Mutating a nanobody against a CI repressor

Let's begin with the surface our binder covers. It belongs to a CI repressor from Acetobacteraceae, and it is built from short helices and their adjoining loops. Alanines, valines and a phenylalanine form a hydrophobic patch, glycines leave the backbone accessible, and arginines and glutamates lie alongside.

Here is the target sequence, which may be one domain of the protein: MTPRELISRVGGPTVLARALRLRHSTPILWKEIPPKHCPTIEAAFGIPREQLRPDLYRQTLPARSKRKEPANA

Our binder is a nanobody of 121 residues, and it starts like this: QVQLVESGGGLVQAGGSLRLSCAASGFTVSLNNMGWYRQAPGKQRELVAAIFSDGLLLYADFVKGRFTISRGNAKNTVYLQMNSLSVEDTAVYYCATPMRQGPGSPIRQYWGQGTQVTVSS

We number residues sequentially along each chain, without an antibody numbering scheme. Every structure and every effect on binding here comes from computation, with no experiment behind it.

At the start, the binder's CDR2 loop lays F52, L56 and L58 against the target, while its D54 forms a salt bridge with target R21. From CDR3, P98, I107 and Q109 cover the target's E42 to G46. CDR1 and the framework add further contacts. Each round mutates the binder, always working from the best design so far.

Round one is L58→G, and scoring it suggests far poorer binding. The leucine rests against target V15, R18, A19 and F45, bridging two helices. Glycine has no side chain to fill that space, and the variant cannot be placed reliably, so lost packing is our inference.

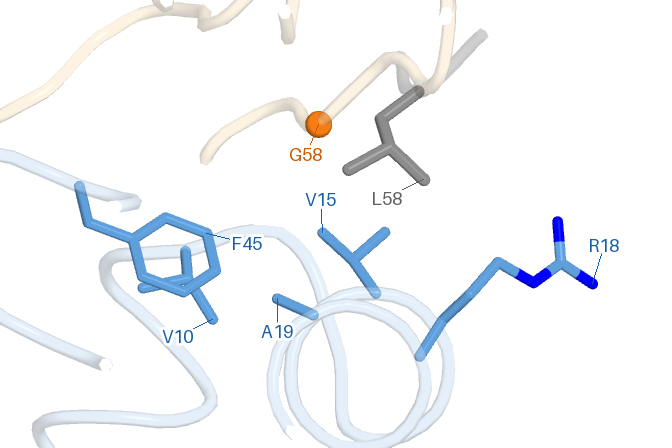
L58→G beside target V15, R18, A19 and F45, with the old side chain gray, the new residue orange and target residues blue. Only one of the repeated predictions is pictured each time, with dashes for its possible hydrogen bonds; some don't hold up in repeat predictions, and the text doesn't count them.

In round two, L56→D + L58→V is predicted to weaken binding greatly. Binder L56 originally lies against target R18. Aspartate could in principle pair with that arginine, but both mutations remove hydrophobic surface. No dependable pose emerges, and we cannot divide the blame.

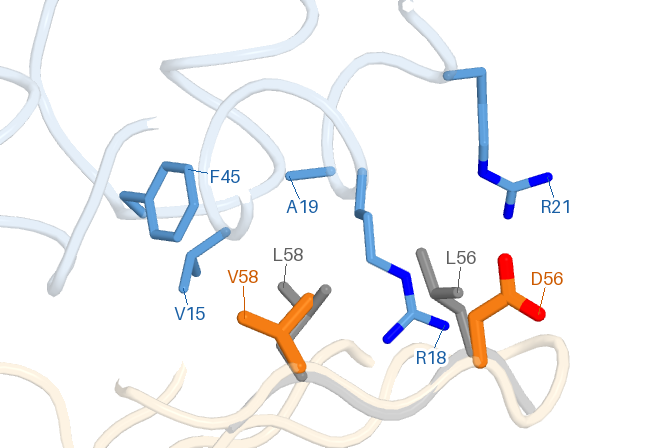
L56→D + L58→V laid onto the earlier pose, near target V15, R18, A19, R21 and F45.

With F52→Y in round three, the modelled association seems to deteriorate sharply. The phenylalanine sits on target A19 and A44, and tyrosine adds only a hydroxyl. The new arrangement is uncertain, but those alanine methyl groups may leave it neither room nor a hydrogen-bond partner.

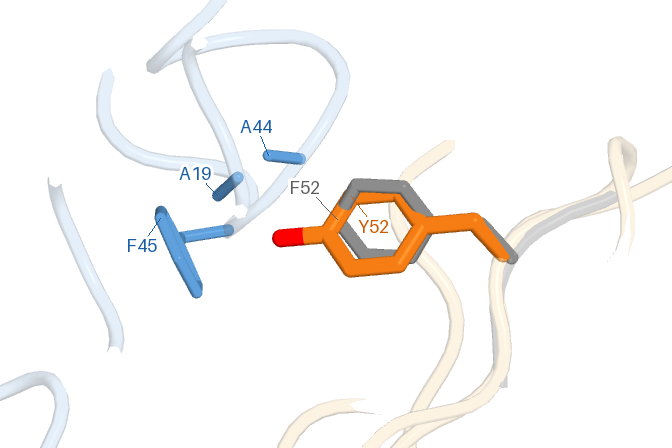
F52→Y laid onto the earlier pose, with target A19, A44 and F45.

Relative to the best design so far, round four's D54→R + L58→Y makes the predicted interaction much weaker. A positive charge replaces the partner of target R21, and a bulky ring replaces the leucine. Repulsion and crowding are both plausible, though we have no trustworthy pose to check.

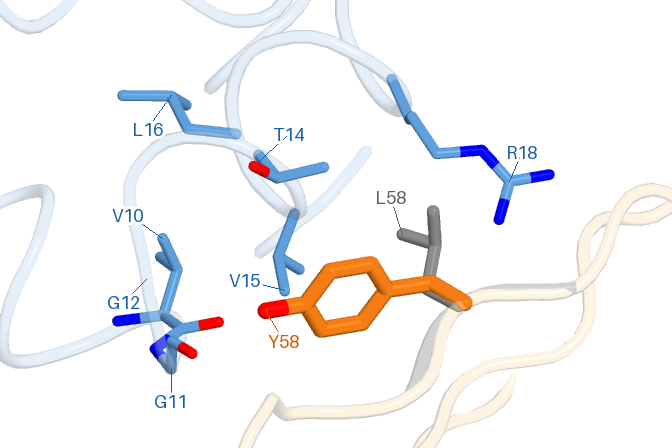
L58→Y laid onto the earlier pose, near target V10, G11, V15 and R18.

In round five, P98→L greatly weakens computed binding. This CDR3 proline nestles against target A43, F45 and G46, where a helix ends. Leucine is larger and frees the backbone, so it may spoil either the fit or the loop's shape. Its own contacts remain unresolved.

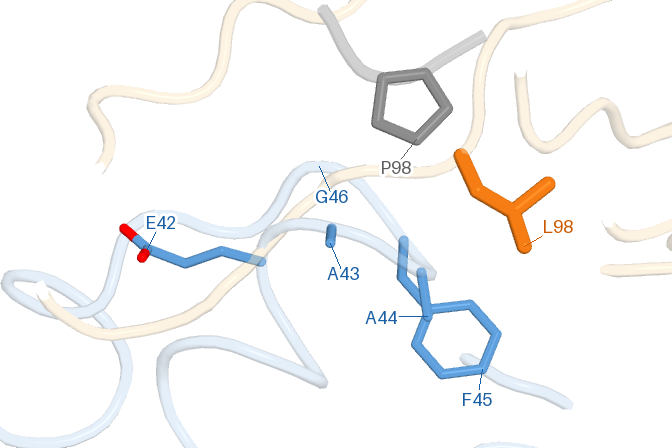
P98→L laid onto the earlier pose, beside target E42 through G46.

Scoring round six, F52→W + L56→D, suggests much poorer binding. Tryptophan may be too large for the spot on target A19 and A44, while aspartate gives up the leucine's packing against target R18. Without a settled pose, either could be responsible.

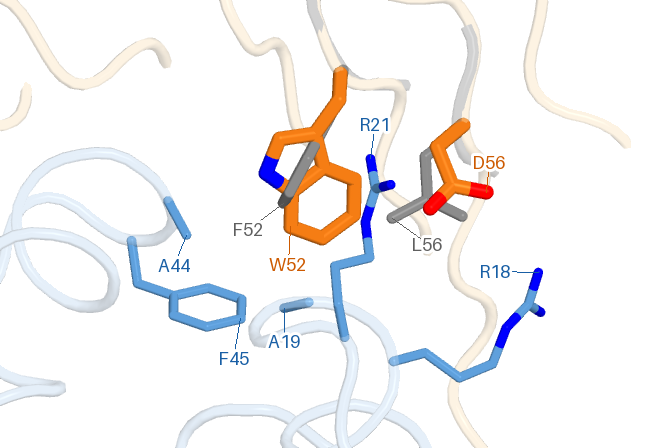
F52→W + L56→D laid onto the earlier pose, with target R18, A19, R21, A44 and F45.

In round seven, D54→N + I107→A is predicted to weaken binding. Asparagine removes the charge that pairs with target R21, and alanine trims the side chain covering target E42 and A43. The loss is milder than in the earlier rounds, though the pose is again uncertain.

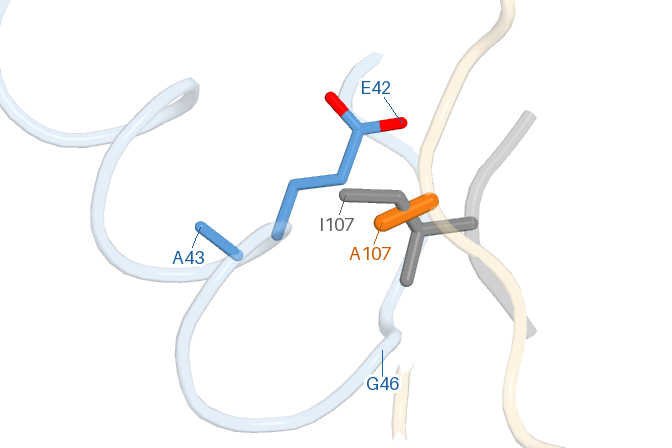
I107→A beside target E42, A43 and G46.

With D54→W + Q109→S in round eight, the modelled association seems to deteriorate badly. Tryptophan cannot keep the salt bridge to target R21, and serine may be too short to reach the backbone of target F45 as glutamine does. The model offers no firm placement to confirm either idea.

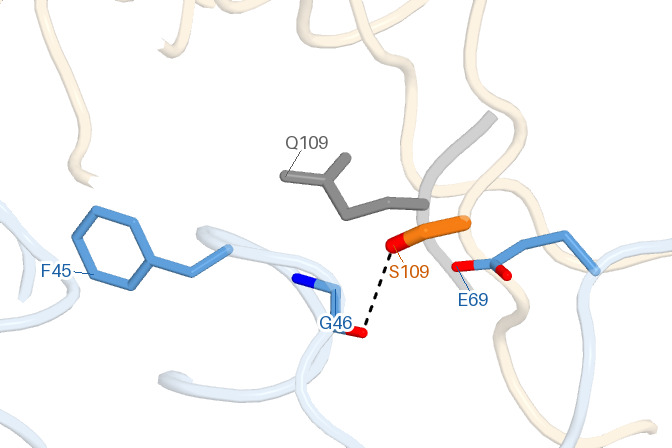
Q109→S with target F45, G46 and E69.

Compared with the best design so far, round nine's D54→A + L56→W makes the predicted interaction far weaker. Target R21 again loses its partner, and a large ring replaces the leucine on target R18. The geometry is unresolved. Notice that binder D54 has only changed alongside other residues, so its importance remains an inference.

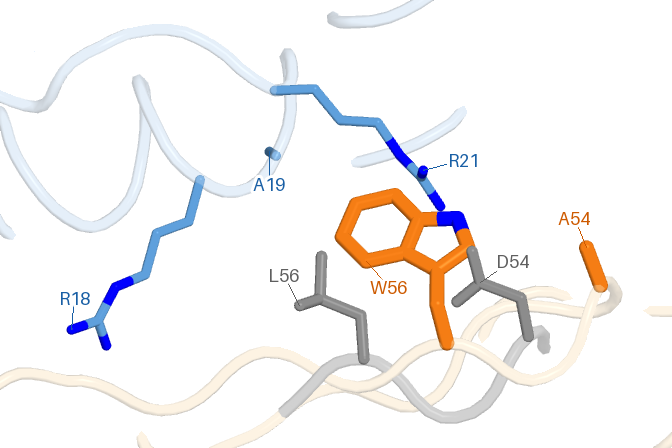
D54→A + L56→W beside target R18, A19 and R21.

In round ten, L58→N severely weakens computed binding. Asparagine is close to leucine in size, but its amide needs hydrogen bonds, which the side chains of target V15, A19 and F45 cannot supply. We get no reliable pose, but this site seems to need hydrophobic character as well as volume.

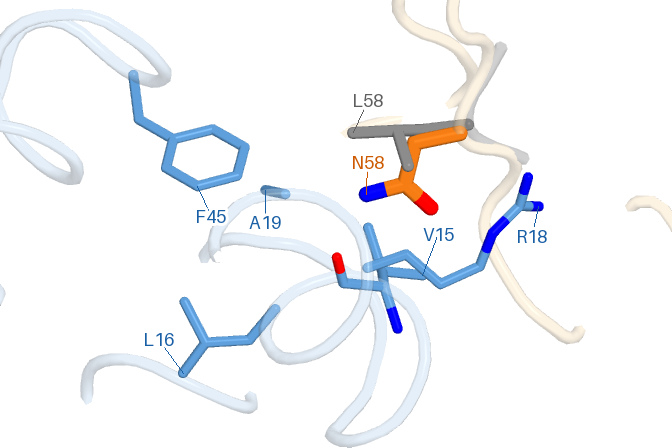
L58→N laid onto the earlier pose, among target V15, R18, A19 and F45.

Scoring round eleven, P106→R, suggests better binding. This CDR3 proline has no lasting contact with the target, whereas arginine reaches target E50 and forms a salt bridge. Binder P98 and Q109 both lose their packing against target F45, but the new charge pair apparently outweighs that. A previously idle position now contributes, and we carry P106→R forward.

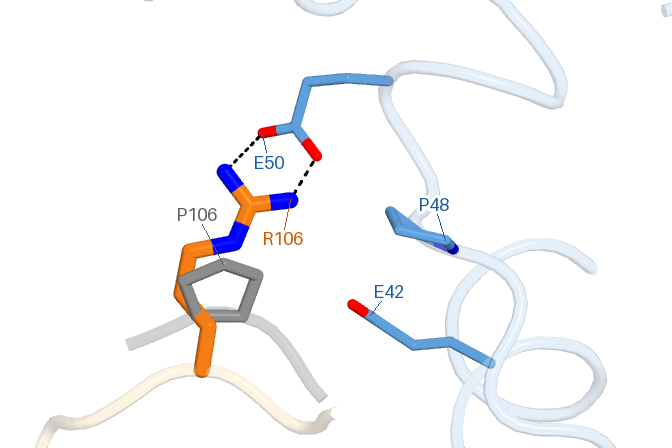
P106→R with target E42, P48 and E50.

In round twelve, L56→H + I107→K is predicted to weaken binding greatly. Both mutations swap a hydrophobic side chain for a more polar one, at target R18 and at target E42 and A43 respectively. You might expect lysine to pair with the glutamate, but no credible pose supports that.

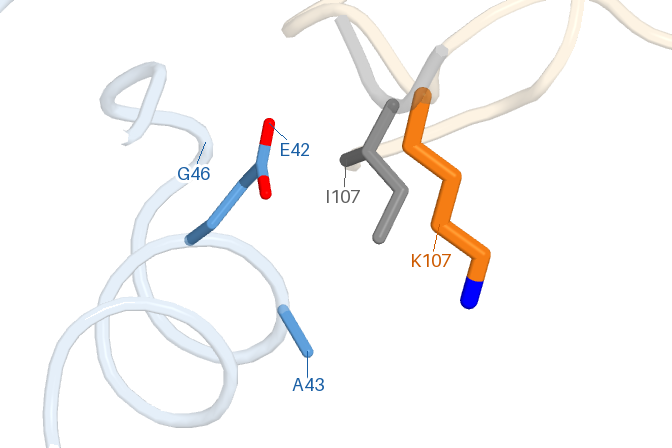
I107→K laid onto the earlier pose, near target E42, A43 and G46.

With L58→D + R106→E in round thirteen, the modelled association seems to deteriorate steeply. One carboxylate replaces the leucine on the hydrophobic patch, and another replaces the partner of target E50. The variant has no clear placement, but burying a charge and bringing like charges together would both be costly.

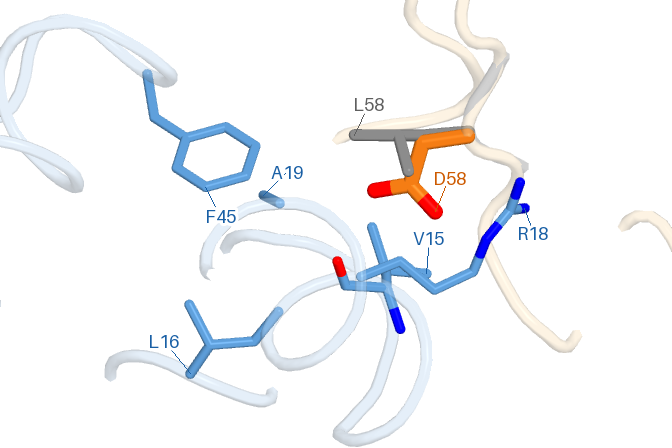
L58→D laid onto the earlier pose, among target V15, R18, A19 and F45.

Relative to the best design so far, round fourteen's Y59→I makes the predicted interaction stronger. Either side chain at this CDR2 position only grazes target V15, so local contacts don't explain it. Elsewhere, the binder's framework L47 gains packing against target F45, and its R106 gains a salt bridge to target E42. Perhaps the binder settles a little differently. We keep Y59→I alongside P106→R.

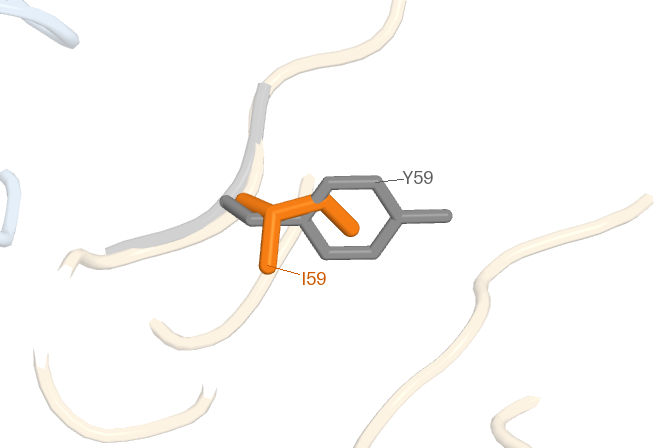
Y59→I, with the old binder laid onto the new pose.

In round fifteen, I107→F has essentially no effect on computed binding. Phenylalanine covers target E42 and A43 just as isoleucine does. Binder P98 gains contact with target F45 and G46, and binder R106 with target R49, without a net benefit. The position seems to tolerate a larger hydrophobic group, but we stay with isoleucine.

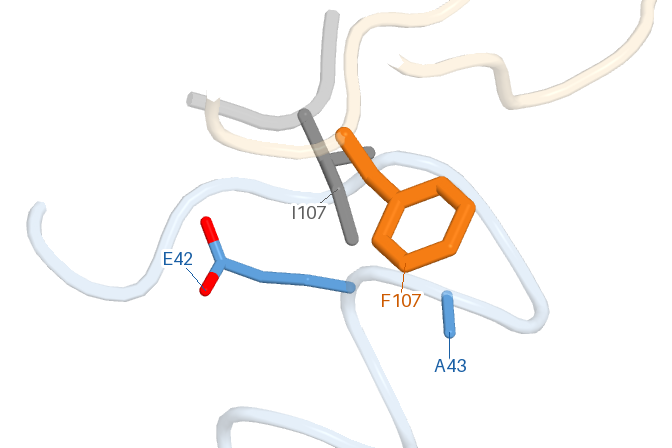
I107→F beside target E42 and A43.

Scoring round sixteen, L57→I + Q109→N, suggests better binding. Binder position 57 keeps its backbone hydrogen bond to target R18. The shorter asparagine still bonds to the backbone of target F45, though it no longer rests on target G46, and the binder's framework Y37 now bonds to that backbone too.

Meanwhile, binder R106 gains packing against target R49, and both it and binder I107 let go of target E42. The shorter amide may let the framework approach, but neither mutation is tested alone. We carry both forward.

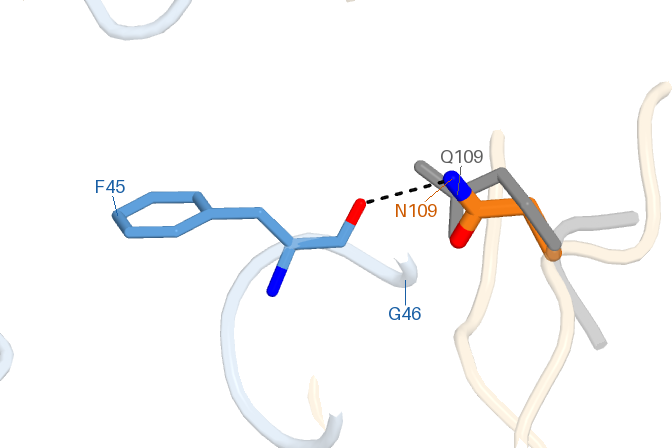
Q109→N beside target F45 and G46.

In round seventeen, L58→F + R106→Q is predicted to weaken binding greatly. Phenylalanine is hydrophobic, but may not fit where leucine meets target V15, R18 and F45. Glutamine lacks the charge to form a salt bridge with target E50. The pose is uncertain, and the two effects cannot be separated.

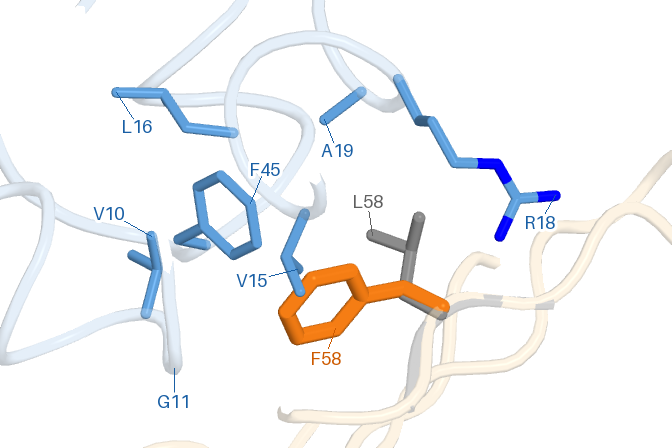
L58→F laid onto the earlier pose, near target V10, V15, R18, A19 and F45.

With I107→T + N109→R in round eighteen, the modelled association seems to deteriorate sharply. Threonine offers target A43 less hydrophobic surface, and arginine is much longer than the amide that bonds to the backbone of target F45. Either might unseat CDR3, though we cannot say where the loop ends up.

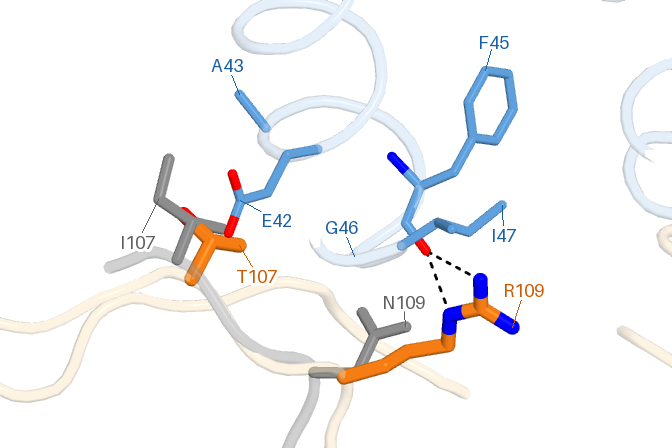
I107→T + N109→R with target E42, A43, F45, G46 and I47.

Against the best design so far, round nineteen's repeat of L58→G makes the predicted interaction far weaker. This time we have a pose to read, and glycine only brushes target V15 and R18. Binder F52 shifts from target A44 to F45, and binder Y37 loses its hydrogen bond. Binder N33 and P98 pick up packing on target A44 and F45 respectively, but that rearrangement evidently cannot replace the leucine.

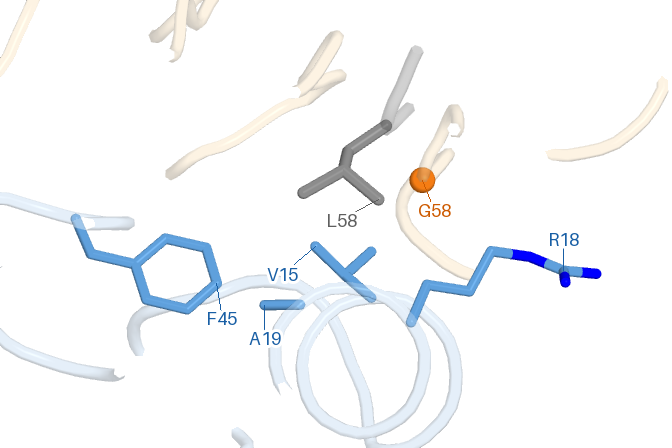
L58→G with target V15, R18, A19 and F45.

The best design overall is therefore the one from round sixteen, carrying L57→I + Y59→I + P106→R + Q109→N. It is predicted to bind far better than the starting nanobody, and its interface is modelled with confidence.

Here is its sequence: QVQLVESGGGLVQAGGSLRLSCAASGFTVSLNNMGWYRQAPGKQRELVAAIFSDGLILIADFVKGRFTISRGNAKNTVYLQMNSLSVEDTAVYYCATPMRQGPGSRIRNYWGQGTQVTVSS

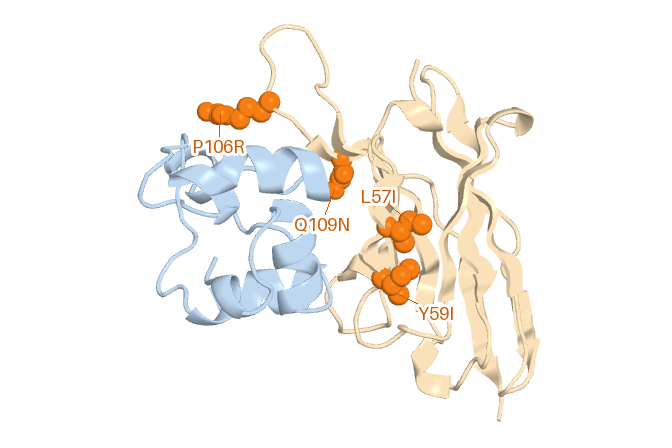
The whole final complex, with the target pale blue, the binder pale orange and the side chains that differ from the start as orange spheres.

So what does this target want from a binder? In CDR2, the predictions favor closely fitted hydrophobic side chains: leucine at 58 against target V15, R18 and F45, and phenylalanine at 52 over target A19 and A44. They also favor keeping binder D54 opposite target R21 and binder L56 along target R18, although that evidence comes only from paired mutations. Isoleucine at 59 seems to help indirectly.

In CDR3, they favor proline at 98, arginine at 106 to reach target E50, and a hydrophobic residue at 107, either isoleucine or phenylalanine, over target A43. Asparagine at 109, introduced together with isoleucine at 57, joins binder Y37 in hydrogen bonding to the backbone of target F45.

The predictions argue against stripping away the side chain at binder position 58 or making it polar, against adding even a hydroxyl at 52, and against leucine at 98. More tentatively, they discourage aromatic rings at 58, a long charged residue at 109, and like charges facing target R21 or E50. They favor leaving the hydrophobic centre intact and making the gains around its edge.